The target was a Nudix hydrolase domain-containing protein.

Target sequence: MANYIKELREKVGHDYVILNFAGGCVFNELGEVLLQKRGDFNAWGFPGGAMEVGESAAETAIREIKEETGYDVEIDELIGVYTKYFQTYPNGDQAQAIVIFFKFSIVGGNTKIDGDETLDLQFFPLDKMPPLFNKQHEDCLQDLLEKRVGVYR

Starting binder sequence: SEEELEEEATNLKSNLFMNFYMVAAYLKKNGIEEPEEFQELMDEFIDVVENIKDPKEALEFLEDIMEQLIDLFAEISGDDDDVYDLKNLF

Co-folded model of the target and the binder:
């Protein structure tokens, strides 16, 4: 498995880099959205992950969703791109995140609770959304609730 | 400006939420019991979020908490590269 971020950090250390992520909102047949619980804070997030060299954003999102949730998905829409968000990670690494955020429908697979990588997964109706763990995911949620597509942030 | 400080404080709070999640997930994945120091940092973070309204004062505490969390994680993880798995950090 390629690990672009690890290889990059071996060359640049902790300095700011720009990293690309892809993921999105996965809907079931009831119109509920799939979220992952992020620890003990009652804070939730959308599935997704970092792009590897050789992948499109679409390929990244579909792969990450399959790995994290067990679902096979297809892209319905591009909700938007979110490009001015910053992270410092626990090992001191620093990044500006470029996030490509899609809307998905489930076309197969089964959710699995993976003890190592998949935390609690739950579908939420849009009128009962839990708190999301950071501003970037909240901004994505706001655009989703306003039925915006093709946004640039 | 005051508006810029409020934005920085909000961003750093969000970043710390993610980092506490990442460290907790790392500990669970590796079967490591949460150290007392981790619990104390988390309690301090929650106190800042709930009780410190001045953004300049909040930033000072939050920056210190981030430094301490990074130092603690370095002690826990040593040379482990699993932190580079960003799948849950999207």
């Amino acid at each position: 498995m390629a690990n672009y971020i690890k290889e990059l950090r071996e060359k640049v250390g902790h300095d700011y880099v720009i990293l690309n992520f892809a993921g999105g909102c996965v809907f079931n047949e009831l119109g509920e959205v799939l979220l992952q619980k992020r620890g003990d804070f009652n804070a939730w997030g959308f599935p997704g992950g970092a792009m590897e060299v050789g992948e499109s954003a679409a390929e990244t999102a579909i792969r990450e969703i399959k790995e994290e949730t067990g679902y096979d998905v297809e892209i319905d829409e591009l909700i938007g791109v979110y490009t001015k968000y910053f992270q410092t990670y626990p090992n001191g690494d620093q990044a500006q995140a470029i996030v490509i955020f899609f809307k998905f429908s489930i076309v197969g697979g089964n959710t699995k609770i993976d003890g190592d990588e998949t935390l609690d997964l739950q579908f939420f109706p849009l009128d009962k959304m839990p708190p999301l763990f950071n501003k970037q995911h909240e901004d994505c949620l706001q655009d989703l609730l306003e039925k915006r597509v093709g946004v640039y942030r | 400006s005051e508006e810029e400080l409020e934005e920085e404080a909000t961003n750093l709070k969000s970043n710390l939420f993610m980092n506490f999640y990442m460290v907790a997930a790392y500990l669970k994945k590796n079967g490591i019991e949460e150290p007392e120091e981790f619990q104390e940092l988390m309690d301090e973070f929650i106190d800042v979020v709930e009780n410190i309204k001045d953004p300049k004062e909040a930033l000072e505490f939050l920056e210190d908490i981030m430094e301490q969390l990074i130092d603690l994680f370095a002690e826990i993880s040593g040379d482990d590269d699993d932190v580079y798995d960003l799948k849950n950090l999207f």

All structures and binding effects were computed, with a model's score for the interface standing in for measurement.

The first variant changed F to V at position 73, in binder helix 3, where the ring had rested against target P90 and N91. Predicted binding was essentially unchanged, and the starting design remained the parent. V73 kept only P90, but binder Y84 reached target Y89, P90 and N91, perhaps compensating.

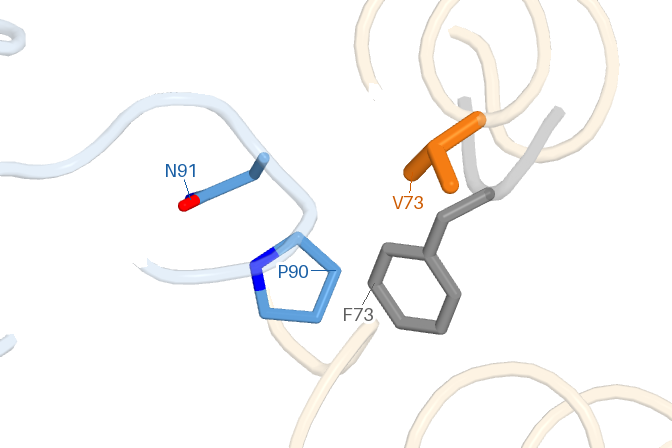
F to V at position 73, with the old side chain gray, the new one orange, and target P90 and N91 blue. The close-ups each come from a single predicted structure, whose polar contacts are dashed; the text follows the consensus of the predictions, so the two can differ.

M to T at position 66 was paired with F to L at position 90. Binder M66, in helix 3, had grazed target T88, while the terminal F90 lay among target residues including F21, F46, V99 and H137. The score favored neither variant nor parent. T66 made no lasting contact, and L90 retained target F21, V99 and H137, suggesting that a smaller hydrophobic residue could serve.

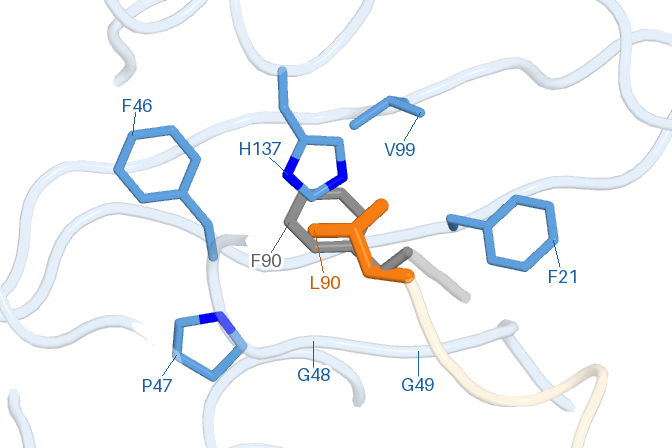
F to L at position 90, beside target F21, F46, V99 and H137.

Helix 1 received F to K at position 17 and N to Y at position 19. Binder F17 had touched target F41, while N19 hydrogen-bonded to the target's T88 backbone and met Y89 and P90. Predicted binding was far weaker. The model could not place the binder reliably, leaving no contacts to explain the loss.

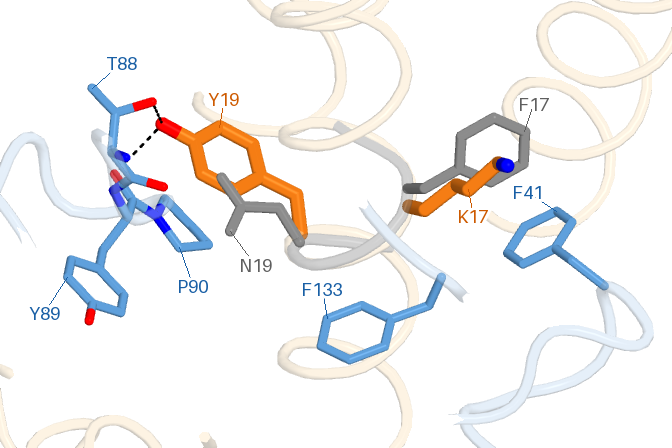
F to K at position 17 and N to Y at position 19, with target F41, T88, Y89 and P90.

Another variant combined Y to F at position 21 with F to I at position 90. Binder Y21, in helix 1, had lain against target R38 and G39, and F90 occupied the pocket around target V99. The pair was predicted to leave binding about the same. The binder's new F21 added target F41 and F133, while I90 kept only V99 and H137, so gains and losses may have cancelled.

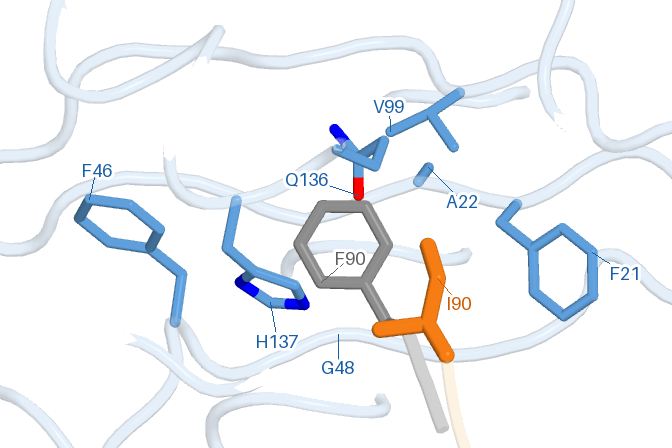
F to I at position 90, with target F21, F46, V99 and H137.

F to W at position 73 came with K to N at position 87 and N to R at position 88, the latter two in the binder's tail. F73 had touched target P90 and N91, K87 had no stable partner, and N88 brushed target E68. The variant was level with the parent by the score. W73 kept the same neighbors, N87 hydrogen-bonded to target R9 and D93, and R88 formed a salt bridge with target E52. Repulsion from nearby target R63 may have offset these additions.

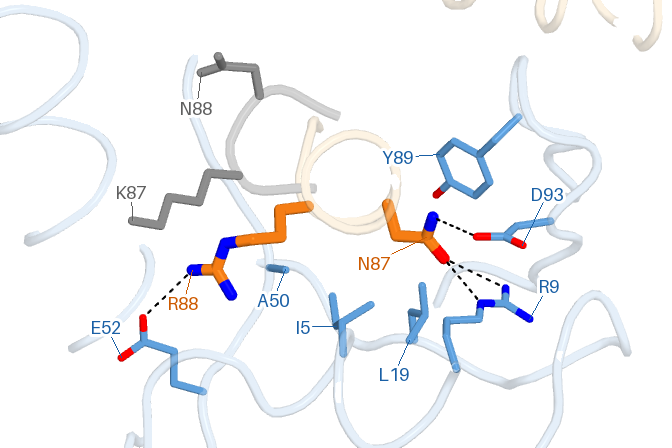
K to N at position 87 and N to R at position 88, with target R9, A50, E52 and D93.

Next came N to M at position 19 and M to K at position 42. Binder N19 had bonded to the target's T88 backbone, and M42, in helix 2, leaned on target F41. Together they were predicted to boost binding, and this variant became the parent. M19 traded the hydrogen bond for packing along target T88, Y89 and P90, while K42 kept F41 and formed a salt bridge with target D40. Nonpolar packing and charge pairing could each have contributed.

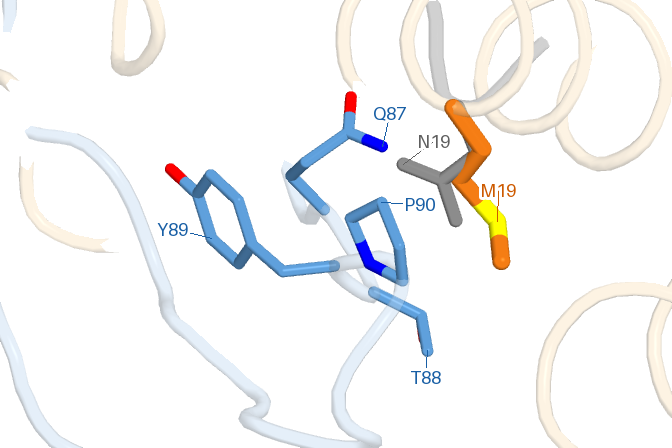
N to M at position 19, alongside target Q87, T88, Y89 and P90.

V to F at position 83 altered a helix 4 residue that had scarcely reached target N91. Predicted binding was stronger, and the mutation was carried forward. F83 lay against target Y89, P90 and N91, and binder Y84 gained hydrogen bonds to target N3 and N91. The ring probably spanned a gap that valine was too short to fill.

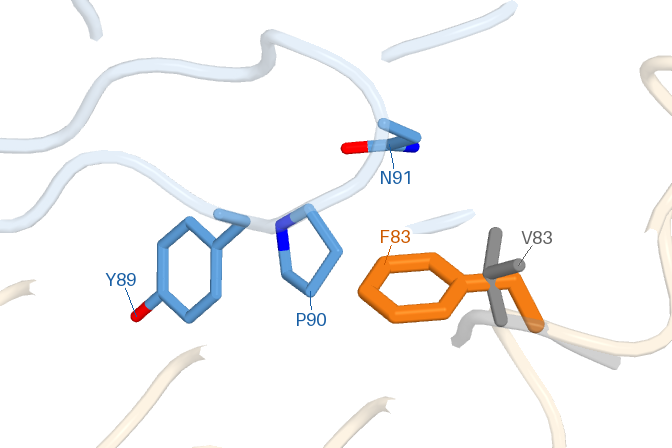
V to F at position 83, with target Y89, P90 and N91.

V to N at position 23 was tried with K to R at position 42. Binder V23, in helix 1, had contacted target P90, and K42 engaged target D40 and F41. This variant was far inferior by the score. N23 still met P90 and R42 still met F41, but the salt bridge was gone. That loss, the cost of placing a polar amide against proline, or both could have been responsible.

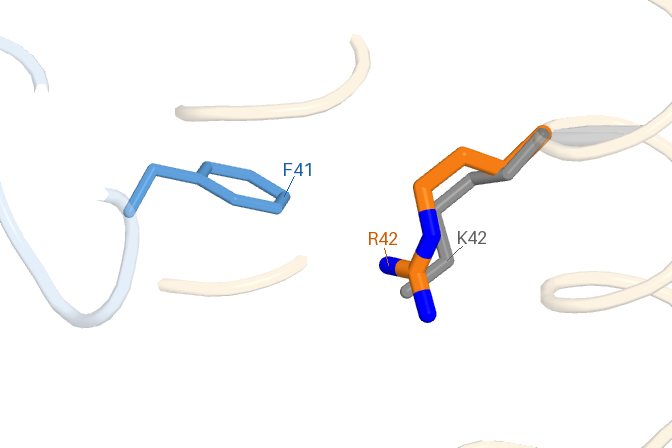
K to R at position 42, beside target F41.

M to Q at position 66 accompanied N to Y at position 88. In this parent, M66 rested on target T88 and N88 had no consistent contact. Predicted binding hardly moved. Q66 only skimmed T88, whereas Y88 settled among target I5, L19, F21 and Y89 and hydrogen-bonded to R9 and D93. Binder N15 lost its hydrogen bonds to target Q87, a possible counterweight.

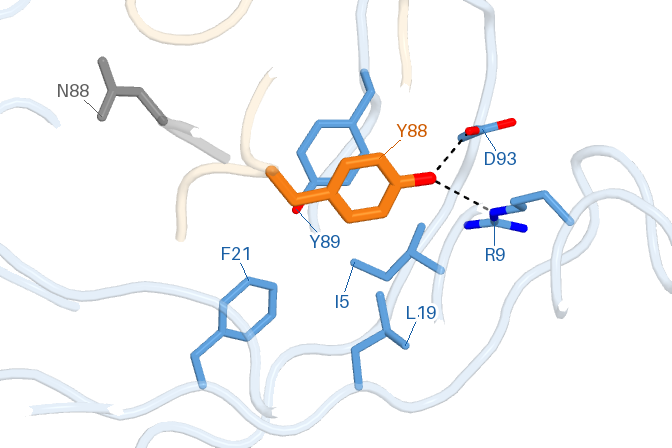
N to Y at position 88, among target I5, R9, L19, F21, Y89 and D93.

N to Y at position 88 was then made alone, replacing the same unengaged tail residue. It was comparable to the parent by the score. Y88 made the same contacts, and binder N15 again lost its bonds to target Q87. The tyrosine may have exchanged interactions in one place for those in another.

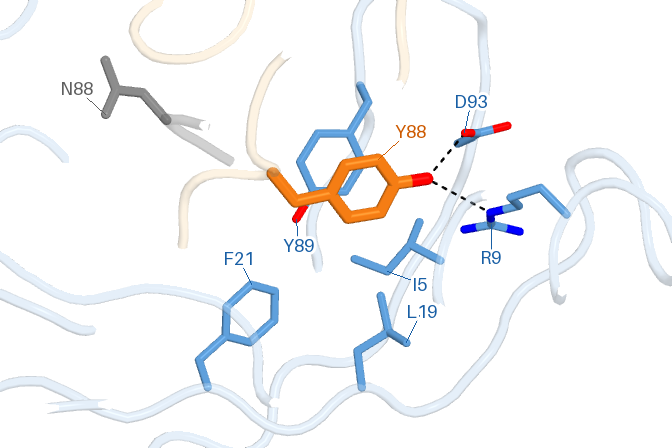
N to Y at position 88, with the old binder overlaid on the new pose near target R9, Y89 and D93.

N to L at position 15 was combined with I to P at position 70. Binder N15, in helix 1, had hydrogen-bonded to target Q87 and the backbone of F86 and T88, while I70 lightly touched target T88 through P90. The mutations were predicted to diminish binding greatly. L15 met Q87 without any hydrogen bonds, and P70 only grazed target P90. Proline may also have distorted helix 3, so the loss could not be assigned to either mutation.

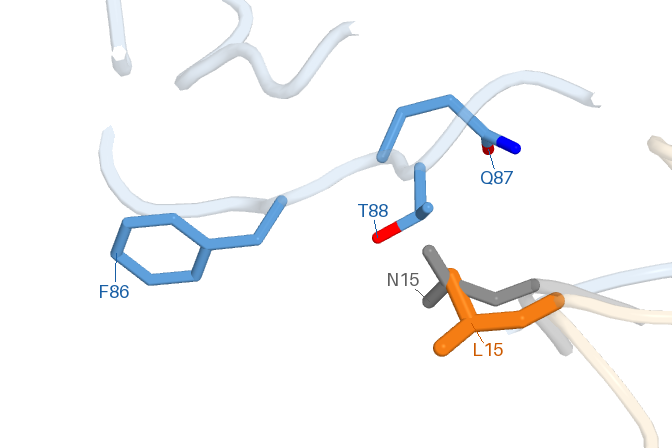
N to L at position 15, with target F86, Q87 and T88.

Helix 4 received F to T at position 83 and Y to S at position 84. Binder F83 had covered target Y89 through N91, while Y84 lay against target I5, K6 and R9 and hydrogen-bonded to N3, N91 and D93. Predicted binding was weaker. T83 hardly reached N91 and S84 retained only K6, suggesting that the short side chains could not cover the same surface.

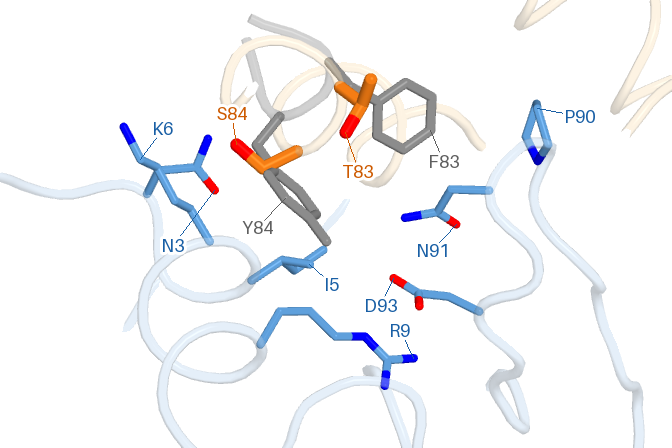
F to T at position 83 and Y to S at position 84, with target K6, R9, P90, N91 and D93.

One variant joined M to A at position 18, M to Q at position 66 and N to Y at position 88. Binder M18, in helix 1, had touched target Q87 and F133, M66 met target T88, and N88 lacked a partner. No appreciable change in binding was predicted. A18 kept F133, Q66 brushed T88, and Y88 returned to its site by target R9 and D93. Methionine's length at position 18 seemed dispensable in this combination.

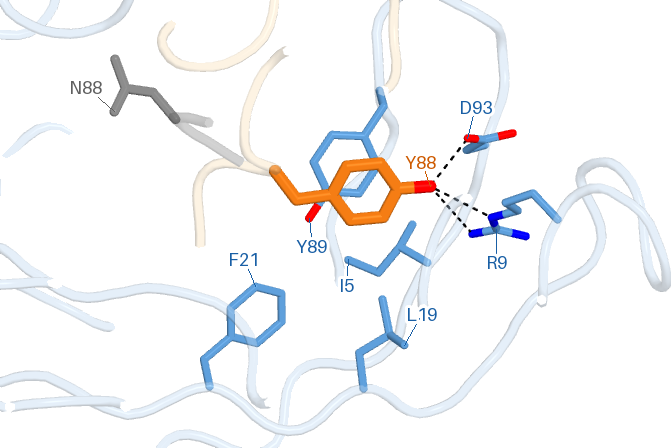
N to Y at position 88, shown with target I5, R9, L19 and D93.

S to F at position 14, N to Y at position 88 and L to I at position 89 were made together. Binder S14, in helix 1, had touched target N134, N88 was unengaged, and L89 met target Y89 through packing and a backbone hydrogen bond. The variant was superior by the score and became the parent. F14 spread across target F133, N134, K135 and E138, Y88 took its familiar site, and I89 kept the hydrogen bond while shifting its packing to target F133. Since Y88 alone had been neutral, the gain probably required F14, I89 or both.

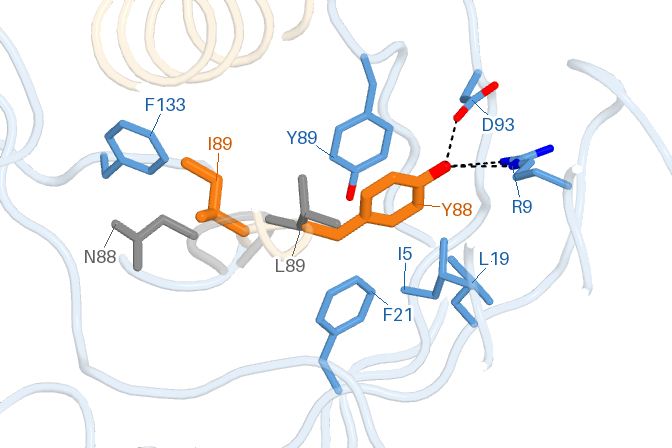
N to Y at position 88 and L to I at position 89, with target R9, Y89, D93 and F133.

F to Y at position 20 added a hydroxyl to a helix 1 ring that rested on target F41. Predicted binding stayed much the same, and the parent was retained. Y20 still touched F41, and its hydroxyl apparently found no partner on the target.

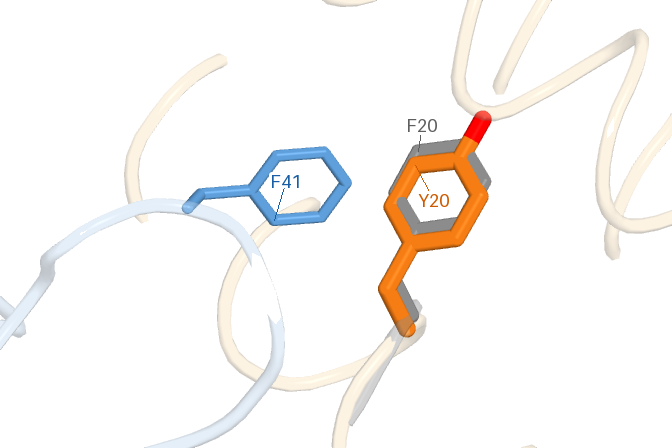
F to Y at position 20, beside target F41.

K to N at position 42 replaced the lysine that paired with target D40 and lay against F41. The mutation was predicted to diminish binding. N42 kept F41 but lost the salt bridge, and binder F17 lost touch with target A43. This pointed to the charge pair as lysine's likely advantage.

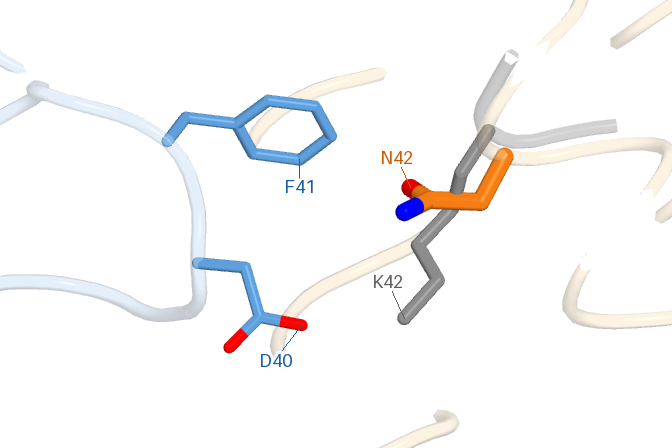
K to N at position 42, with target D40 and F41.

The best design was far superior to the start by the score, with a confidently modelled interface. It carried S to F at position 14, N to M at position 19, M to K at position 42, V to F at position 83, N to Y at position 88 and L to I at position 89.

Final binder sequence: SEEELEEEATNLKFNLFMMFYMVAAYLKKNGIEEPEEFQELKDEFIDVVENIKDPKEALEFLEDIMEQLIDLFAEISGDDDDFYDLKYIF

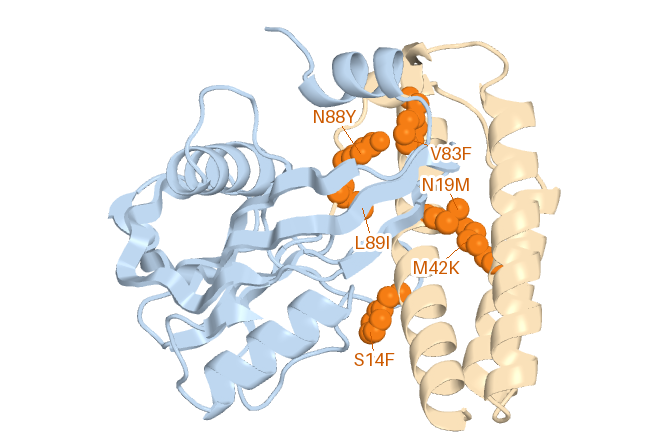
The final complex, with the target pale blue, the binder pale orange and the mutated side chains as orange spheres.

Overall, the predictions favored hydrophobic cover for the target's Y89 to N91 stretch, supplied by binder M19, M22, V23 and F83, and a lysine at binder position 42 to pair with target D40. Single mutations supported F83 and K42 most directly. Binder F14, M19 and I89 appeared in gains only alongside other mutations, and Y88 added contacts without benefit on its own. The favored interface also placed binder F17 and F20 against target F41, the amide of binder N15 by the target's T88 backbone, and the large, hydrogen-bonding binder Y84 near target R9, N91 and D93.

Binder positions 73 and 90 tolerated the other hydrophobic residues tried. The predictions argued against giving up the salt bridge at position 42 or putting small polar residues at both 83 and 84. On the evidence of paired mutations only, they also disfavored lysine at 17 with tyrosine at 19, asparagine at 23 with arginine at 42, and leucine at 15 with proline inside helix 3.